# Designing a minibinder for a clostridial class II aldolase/adducin family protein

The target is a class II aldolase/adducin family protein from Clostridia.

Target sequence: MLEELKKEVLRVSRLAEETGLCHHGGGNFSQIDRESGLVVITPHAESRYNFNAEDMLVVDLDGNIIENRKNFTPSSETPMHLLIYKEREDATAICHTHAHNAAAFACLGVPVKPVIFESMMYGGYCKVVPFEEPGSIELGQSAVEGLKGTYATILGKHGLISIGESIYDAYLKTVYVEDVCDVNIRAASVVGYENLDCLSDEQIVYFRDVLGLKA

Starting binder: MKREPGESDAELLRRAVAFLVDLRDAARAGRAGKDKMARHYRGYSDAELLDVARRILAQTKESERYQ

Backbone model:
Amino acid sequence: MLEELKKEVLRVSRLAEETGLCHHGGGNFSQIDRESGLVVITPHAESRYNFNAEDMLVVDLDGNIIENRKNFTPSSETPMHLLIYKEREDATAICHTHAHNAAAFACLGVPVKPVIFESMMYGGYCKVVPFEEPGSIELGQSAVEGLKGTYATILGKHGLISIGESIYDAYLKTVYVEDVCDVNIRAASVVGYENLDCLSDEQIVYFRDVLGLKA
Amino acid sequence: MKREPGESDAELLRRAVAFLVDLRDAARAGRAGKDKMARHYRGYSDAELLDVARRILAQTKESERYQ
């Protein structure tokens, strides 16, 4: 079931690996069909190039497995994806990756500052929430907190979460965060992180309005 | 908007309102020139500007948590 969503999730998960946002099958990708309330999610970490669309799991919002044709292990982060879909009705897709520049911010525990306009593609600042154990309910709650008012957050000592209206849109938000992280690091090497010059709060509010960001 | 030393949320909100009213008034009077933000707010009501000012206050409070 949901065969077109399975194909899209697989295609974008491969694209994320090809573009260097995840490695060795790291990360997990999901898309919800809001009509059925069913979620297509990548299985537990395997090489993206070894999966077919039929290998994607279908789960409900309560975590019941509805379809698992190859009897693969579900992603251990499935509960986090499901909680985000329950709390953010505007989210249709979720990308979770361990992209390197975002991981540097996960390590530092400081926000990604909106030093260039591209940061507005995910809402301005990208905050880092405290570390929680992978697979725990607390991790999902922390992700929901980090996503308040925005479309991406960084999980402390872990990785990046992005949400979108399609799996490709969530992927693009991941690209934008990674790009802005790289620019933060490069600019900070010249002036120090604390001295980074950002879009003003009034500019952020204005650009969110012009771009139609409602979160 | 950078909070001034000792400035309350209410005082910051008033400055945000004044900032937006000045932009809107300049745009309505034909004095905005190429200022796209001023032109964007030209048609906003007082209630709509107050809502924008509240969002600026909320954004400033978020940004302050990162200082």

All structures and effects on binding described here come from computation rather than measurement.

## Helix 1 and the end of helix 3

What happens to the starting binder, our first template, with F19->A and E62->S? Binder F19 rests against target E202, while E62 only grazes target K127. The variant is predicted to bind much worse, with no reliable placement on the target. Losing the ring may loosen both the interface and the fold, though either change could be responsible.

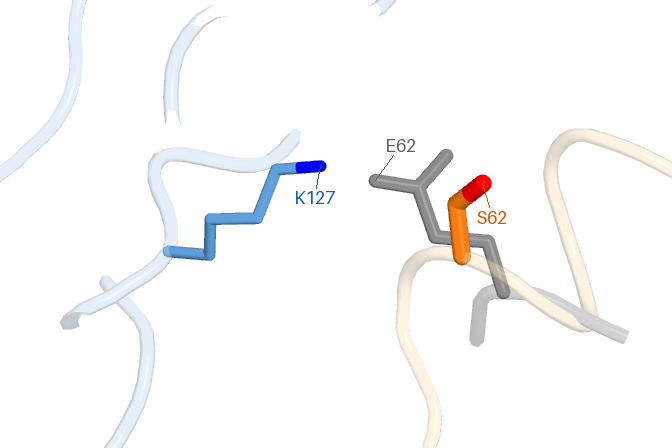
E62->S near target K127, with the variant laid onto the template's pose; in close-ups the old side chain is gray, the new one orange and target residues blue. These views use one predicted model apiece and draw its polar contacts as dashes; the text goes by what most predictions agree on, which may be fewer bonds.

How do F19->Y and Y66->M compare? F19 meets target E202, and Y66 lies against target P111, Y125 and K127. This design is a poorer predicted binder. Both replacements keep those partners, and binder E62 gains a salt bridge to target K127. Binder R65 also comes close to that lysine, so repulsion may contribute.

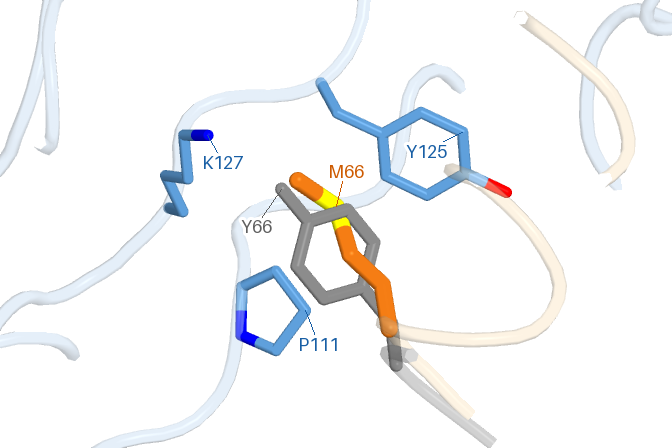
Y66->M with target P111, Y125 and K127.

What about S63->R with Y66->W? S63 touches target Y125 and hydrogen-bonds to target D201, beside the patch Y66 covers. The pair is predicted to bind better and becomes the template. R63 lies against both of serine's partners and forms a salt bridge with D201, while W66 settles on target K127 and V129. Binder E62 and R65 pair with target K127 and E145, respectively. Matched charges and a broader ring plausibly help, but their shares cannot be separated.

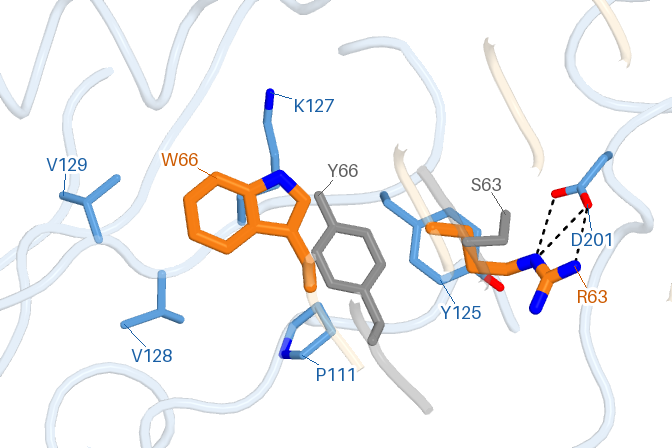
S63->R and Y66->W with target P111, Y125, K127, V128, V129 and D201.

## Helix 2 and its neighbors

Where do M37->F and R65->V lead? M37 nestles against target Q203 and Y206, and R65 pairs with target E145. The result is a far poorer predicted binder, without a dependable pose. Valine cannot form the salt bridge, and a rigid ring may not fit where flexible methionine does.

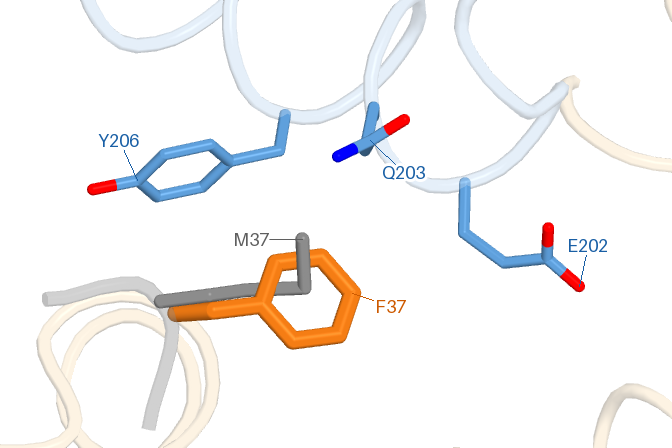
M37->F with target E202, Q203 and Y206.

Suppose the changes are K36->H and H40->F? K36 brushes target Y206, while H40 sits against it and hydrogen-bonds to target D209. This variant is predicted to bind much worse. The binder shifts, and neither new residue holds a steady contact. Binder Y44 loses its hydrogen bond to target D209, and binder Q59 and W66 leave target V205 and V129. Phenylalanine cannot replace histidine's hydrogen bond, which may help unseat the helix.

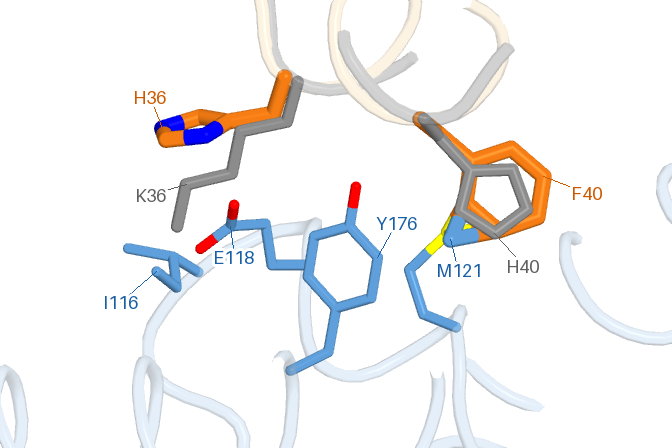
H40->F and K36->H, with the old binder laid onto the new pose and target I116, E118, M121 and Y176 drawn.

What follows from M1->K and R55->V? The backbone of M1 hydrogen-bonds to target D201 and E202, and R55 leans on target V205. The design is predicted to bind worse. K1 touches E202 and keeps only that backbone bond, and V55 still meets V205. Binder W66 gains target E145, but Q59 loses target I204. A weaker grip around D201 and I204 may explain the decline.

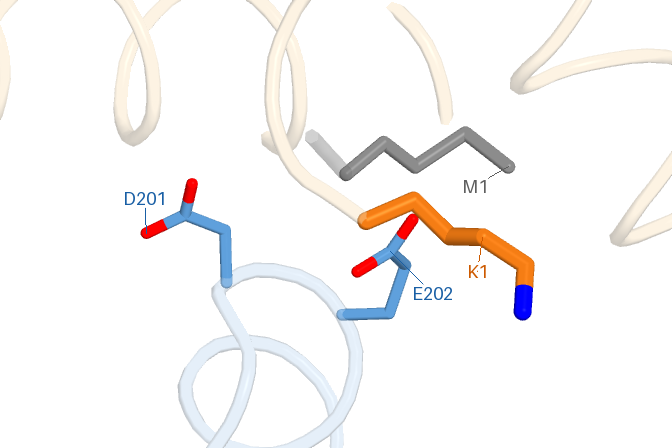
M1->K with target D201 and E202.

How does the template respond to Y41->L and R63->Y? Y41 lies against target Y206, and R63 contacts target Y125 and pairs with D201. The variant is a much poorer predicted binder, and its position is uncertain. An aromatic ring and a positive charge disappear from these sites together, and either could matter.

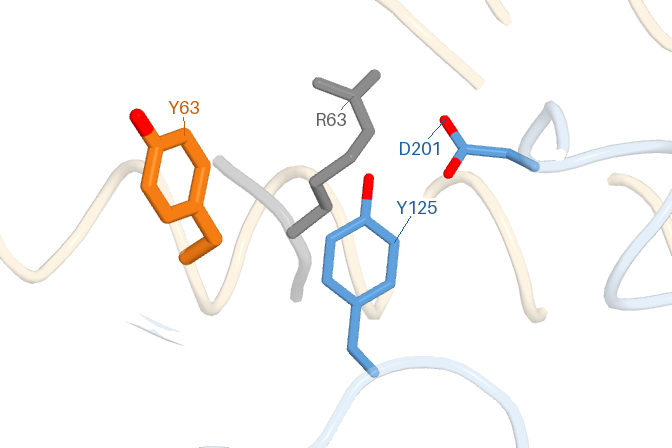
R63->Y with target Y125 and D201, the variant laid onto the template's pose.

And V21->L with H40->Y? V21 has no lasting contact with the target, whereas H40 engages target Y206 and D209. This is a better predicted binder, and both changes enter the template. Y40 spreads across target Y206, D209 and V210. Binder R55 gains a salt bridge to D209 as Y44 loses its hydrogen bond there. Tyrosine offers a broad ring with a polar tip, which may suit this partly acidic surface better than phenylalanine does. L21 stays off the interface, although it could act through the fold.

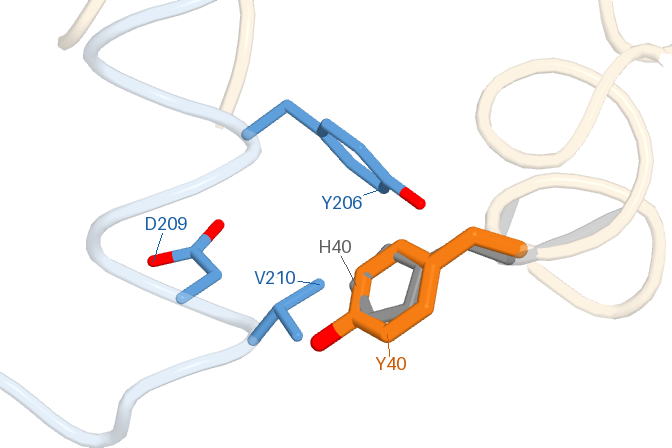
H40->Y with target Y206, D209 and V210.

## Facing the target's D201 to D209 helix

What if F19->Y accompanies R63->Y? F19 touches target E202, and R63 spans target Y125 and D201. The combination is predicted to bind far worse. Y19 retains E202, but Y63 keeps only Y125, and binder Q59 slips off target V205. The missing salt bridge is a likely cause, though Y19 may carry its own cost.

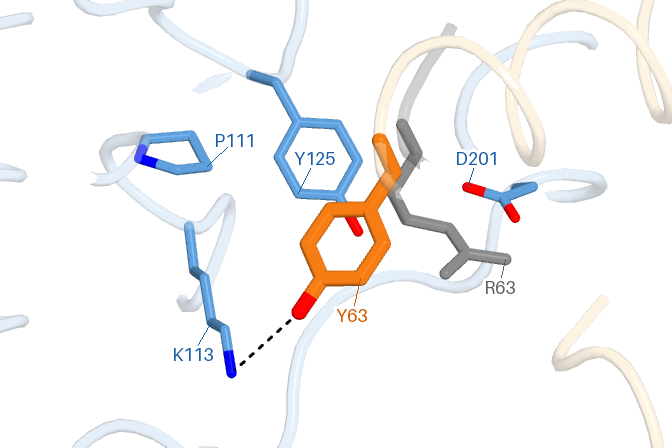
R63->Y with target P111, K113, Y125 and D201.

What does F19->Y do alongside I56->S? Both original residues touch target E202, and I56 also covers target V205. A much poorer predicted binder results. Y19 stays on E202, S56 hydrogen-bonds to it, and binder M1 gains side contact with it. However, binder S56 and Q59 both lose V205. The new hydrogen bond apparently cannot compensate for uncovering a hydrophobic side chain, though Y19 again complicates the reading.

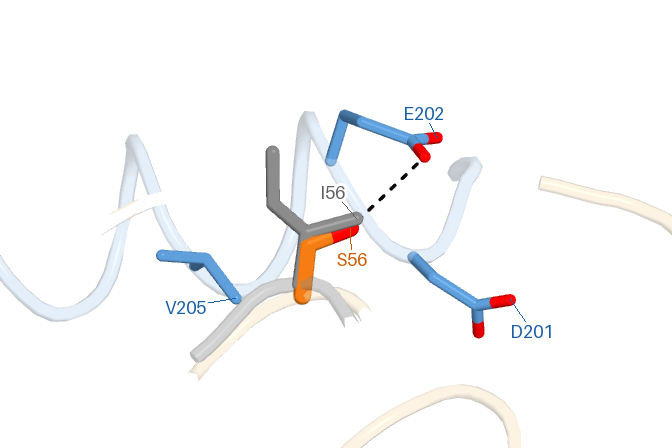
I56->S with target D201, E202 and V205.

How do leucines fare, in M1->L and R63->L? M1 bonds through its backbone to target D201 and E202, while R63 holds target D201 and Y125. This design is predicted to bind much worse. L1 bonds only to E202, L63 touches only Y125, and binder Q59 loses target I204 and V205. Both positions let go of D201, suggesting that this aspartate needs polar partners.

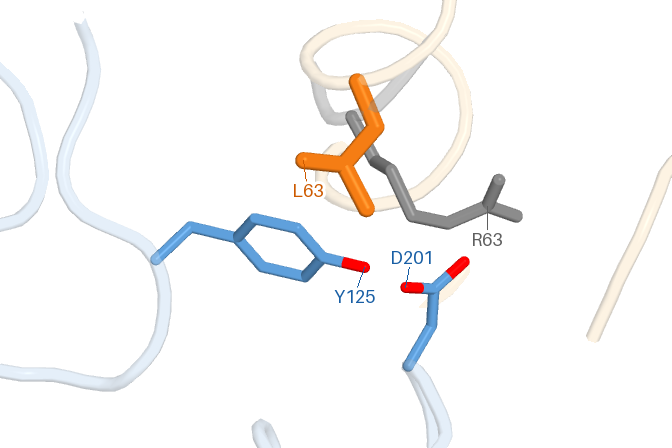
R63->L with target Y125 and D201.

What about aromatic rings, with M1->W and R55->Y? M1 binds target D201 and E202 through its backbone, and R55 now both touches target V205 and pairs with D209. The variant is a far poorer predicted binder, lacking a trustworthy pose. Tyrosine removes the charge facing D209, and tryptophan may crowd the binder's N-terminus.

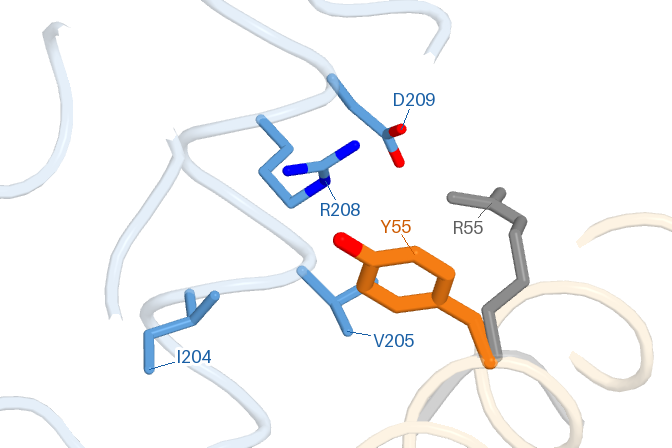
R55->Y with target I204, V205, R208 and D209, the variant laid onto the template's pose.

## Helix 2 and the ends of the chain

What comes of K36->W and M37->I? K36 skims target Y206, and M37 reaches both target Q203 and Y206. The pair is predicted to bind much worse. W36 now rests on Y206, but I37 loses Q203, and binder R65 parts from target E145. Branched isoleucine may lack methionine's reach, although the local contacts do not explain the distant loss.

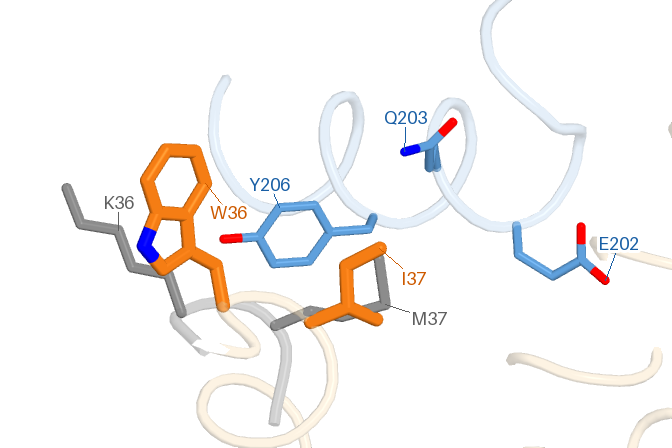
M37->I and K36->W with target E202, Q203 and Y206.

How do K36->N and Q67->M turn out? K36 makes only glancing contact with target Y206, as Q67 does with target P111, K113 and Y125. The design is predicted to bind better and becomes the template. N36 remains marginal, while M67 fits against target P111, K113 and Y193, and binder M1 adds contact with target E202. Methionine probably suits the two rings and lysine's hydrocarbon stem, though N36 may also contribute.

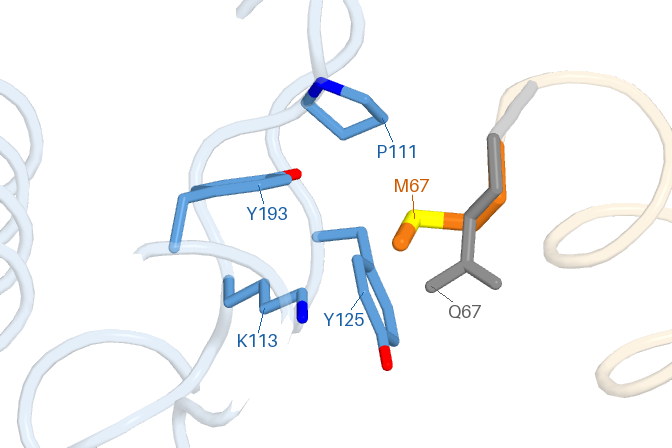
Q67->M with target P111, K113, Y125 and Y193.

What is the effect of T60->Y and W66->Q? T60 hydrogen-bonds to target D201, and W66 now covers target K127, V129 and E145. This is a much poorer predicted binder. Y60 hardly meets D201, and Q66 retains only K127. Binder R65 loses its salt bridge, and M1 its added contact. Threonine's compact hydroxyl and tryptophan's broad face both seem hard to replace.

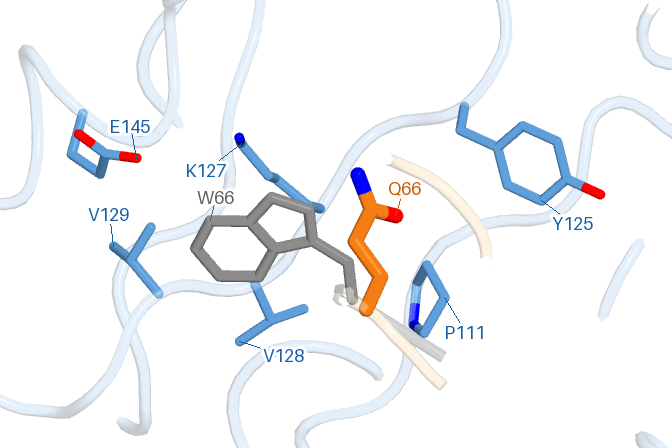
W66->Q with target P111, Y125, K127, V128, V129 and E145.

What if R63->S and W66->Y restore the starting residues? R63 holds target Y125 and D201, and W66 spans target K127, V129 and E145. The reversal is predicted to bind far worse. S63 keeps Y125 but offers D201 only a hydrogen bond, and Y66 sits on target P111 and K127. Binder M67 loses P111, R65 its salt bridge and M1 its added contact. The R63 and W66 pair appears to support its neighbors too.

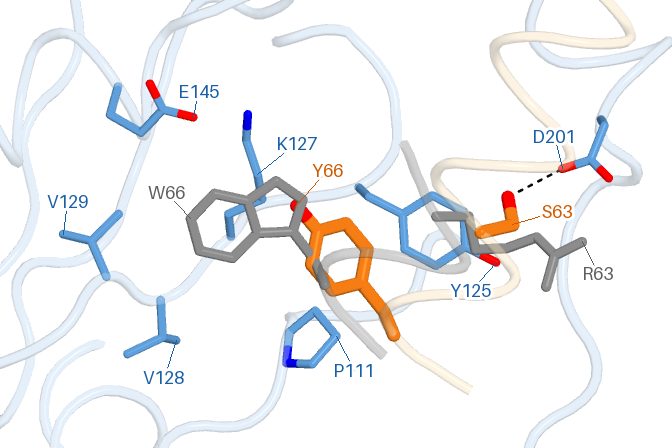
W66->Y and R63->S with target P111, Y125, K127, V128, V129, E145 and D201.

Where do M1->Q and E62->D leave the design? M1 bonds to target D201 and E202, also resting on the latter, and E62 pairs with target K127. The variant is a much poorer predicted binder, with no convincing pose. Aspartate keeps the charge but may be too short to reach K127, and losing methionine could also matter.

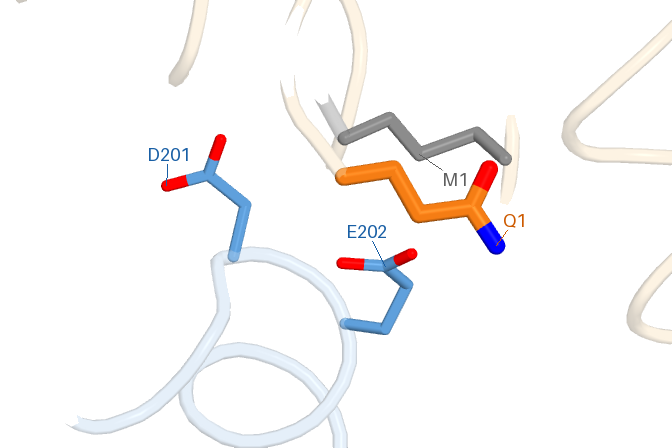
M1->Q with target D201 and E202, the variant laid onto the template's pose.

## What the target favors

The best design carries V21->L, K36->N, H40->Y, S63->R, Y66->W and Q67->M. It is predicted to bind far better than the starting binder, with a confidently modelled interface.

Final binder: MKREPGESDAELLRRAVAFLLDLRDAARAGRAGKDNMARYYRGYSDAELLDVARRILAQTKERERWM

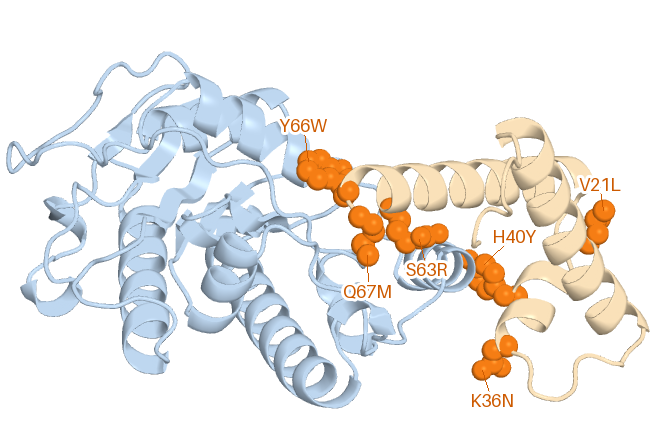
The final complex, with the target pale blue, the binder pale orange and side chains that differ from the start as orange spheres.

Because changes came in pairs, preferences at single positions remain inferences. Along the target's helix, the predictions favor hydrophobic and aromatic cover: binder M37, Y40 and Y41 on target Y206, binder I56 and the stem of Q59 on target V205, and binder F19 on target E202. Target D201 calls for polar partners, supplied by binder R63, T60 and the backbone of M1.

On the neighboring surface, they favor a large ring at binder position 66, over target K127 and V129, and a flexible hydrophobic side chain at 67, against target P111, K113 and Y193. Long, oppositely charged side chains complete the interface: binder R55 for target D209, E62 for K127 and R65 for E145.

The predictions argue against removing or shortening those charges, shrinking F19, I56 or W66, and replacing M1 or M37. Added bulk appears useful only where it reaches more of the target while preserving the surrounding contacts.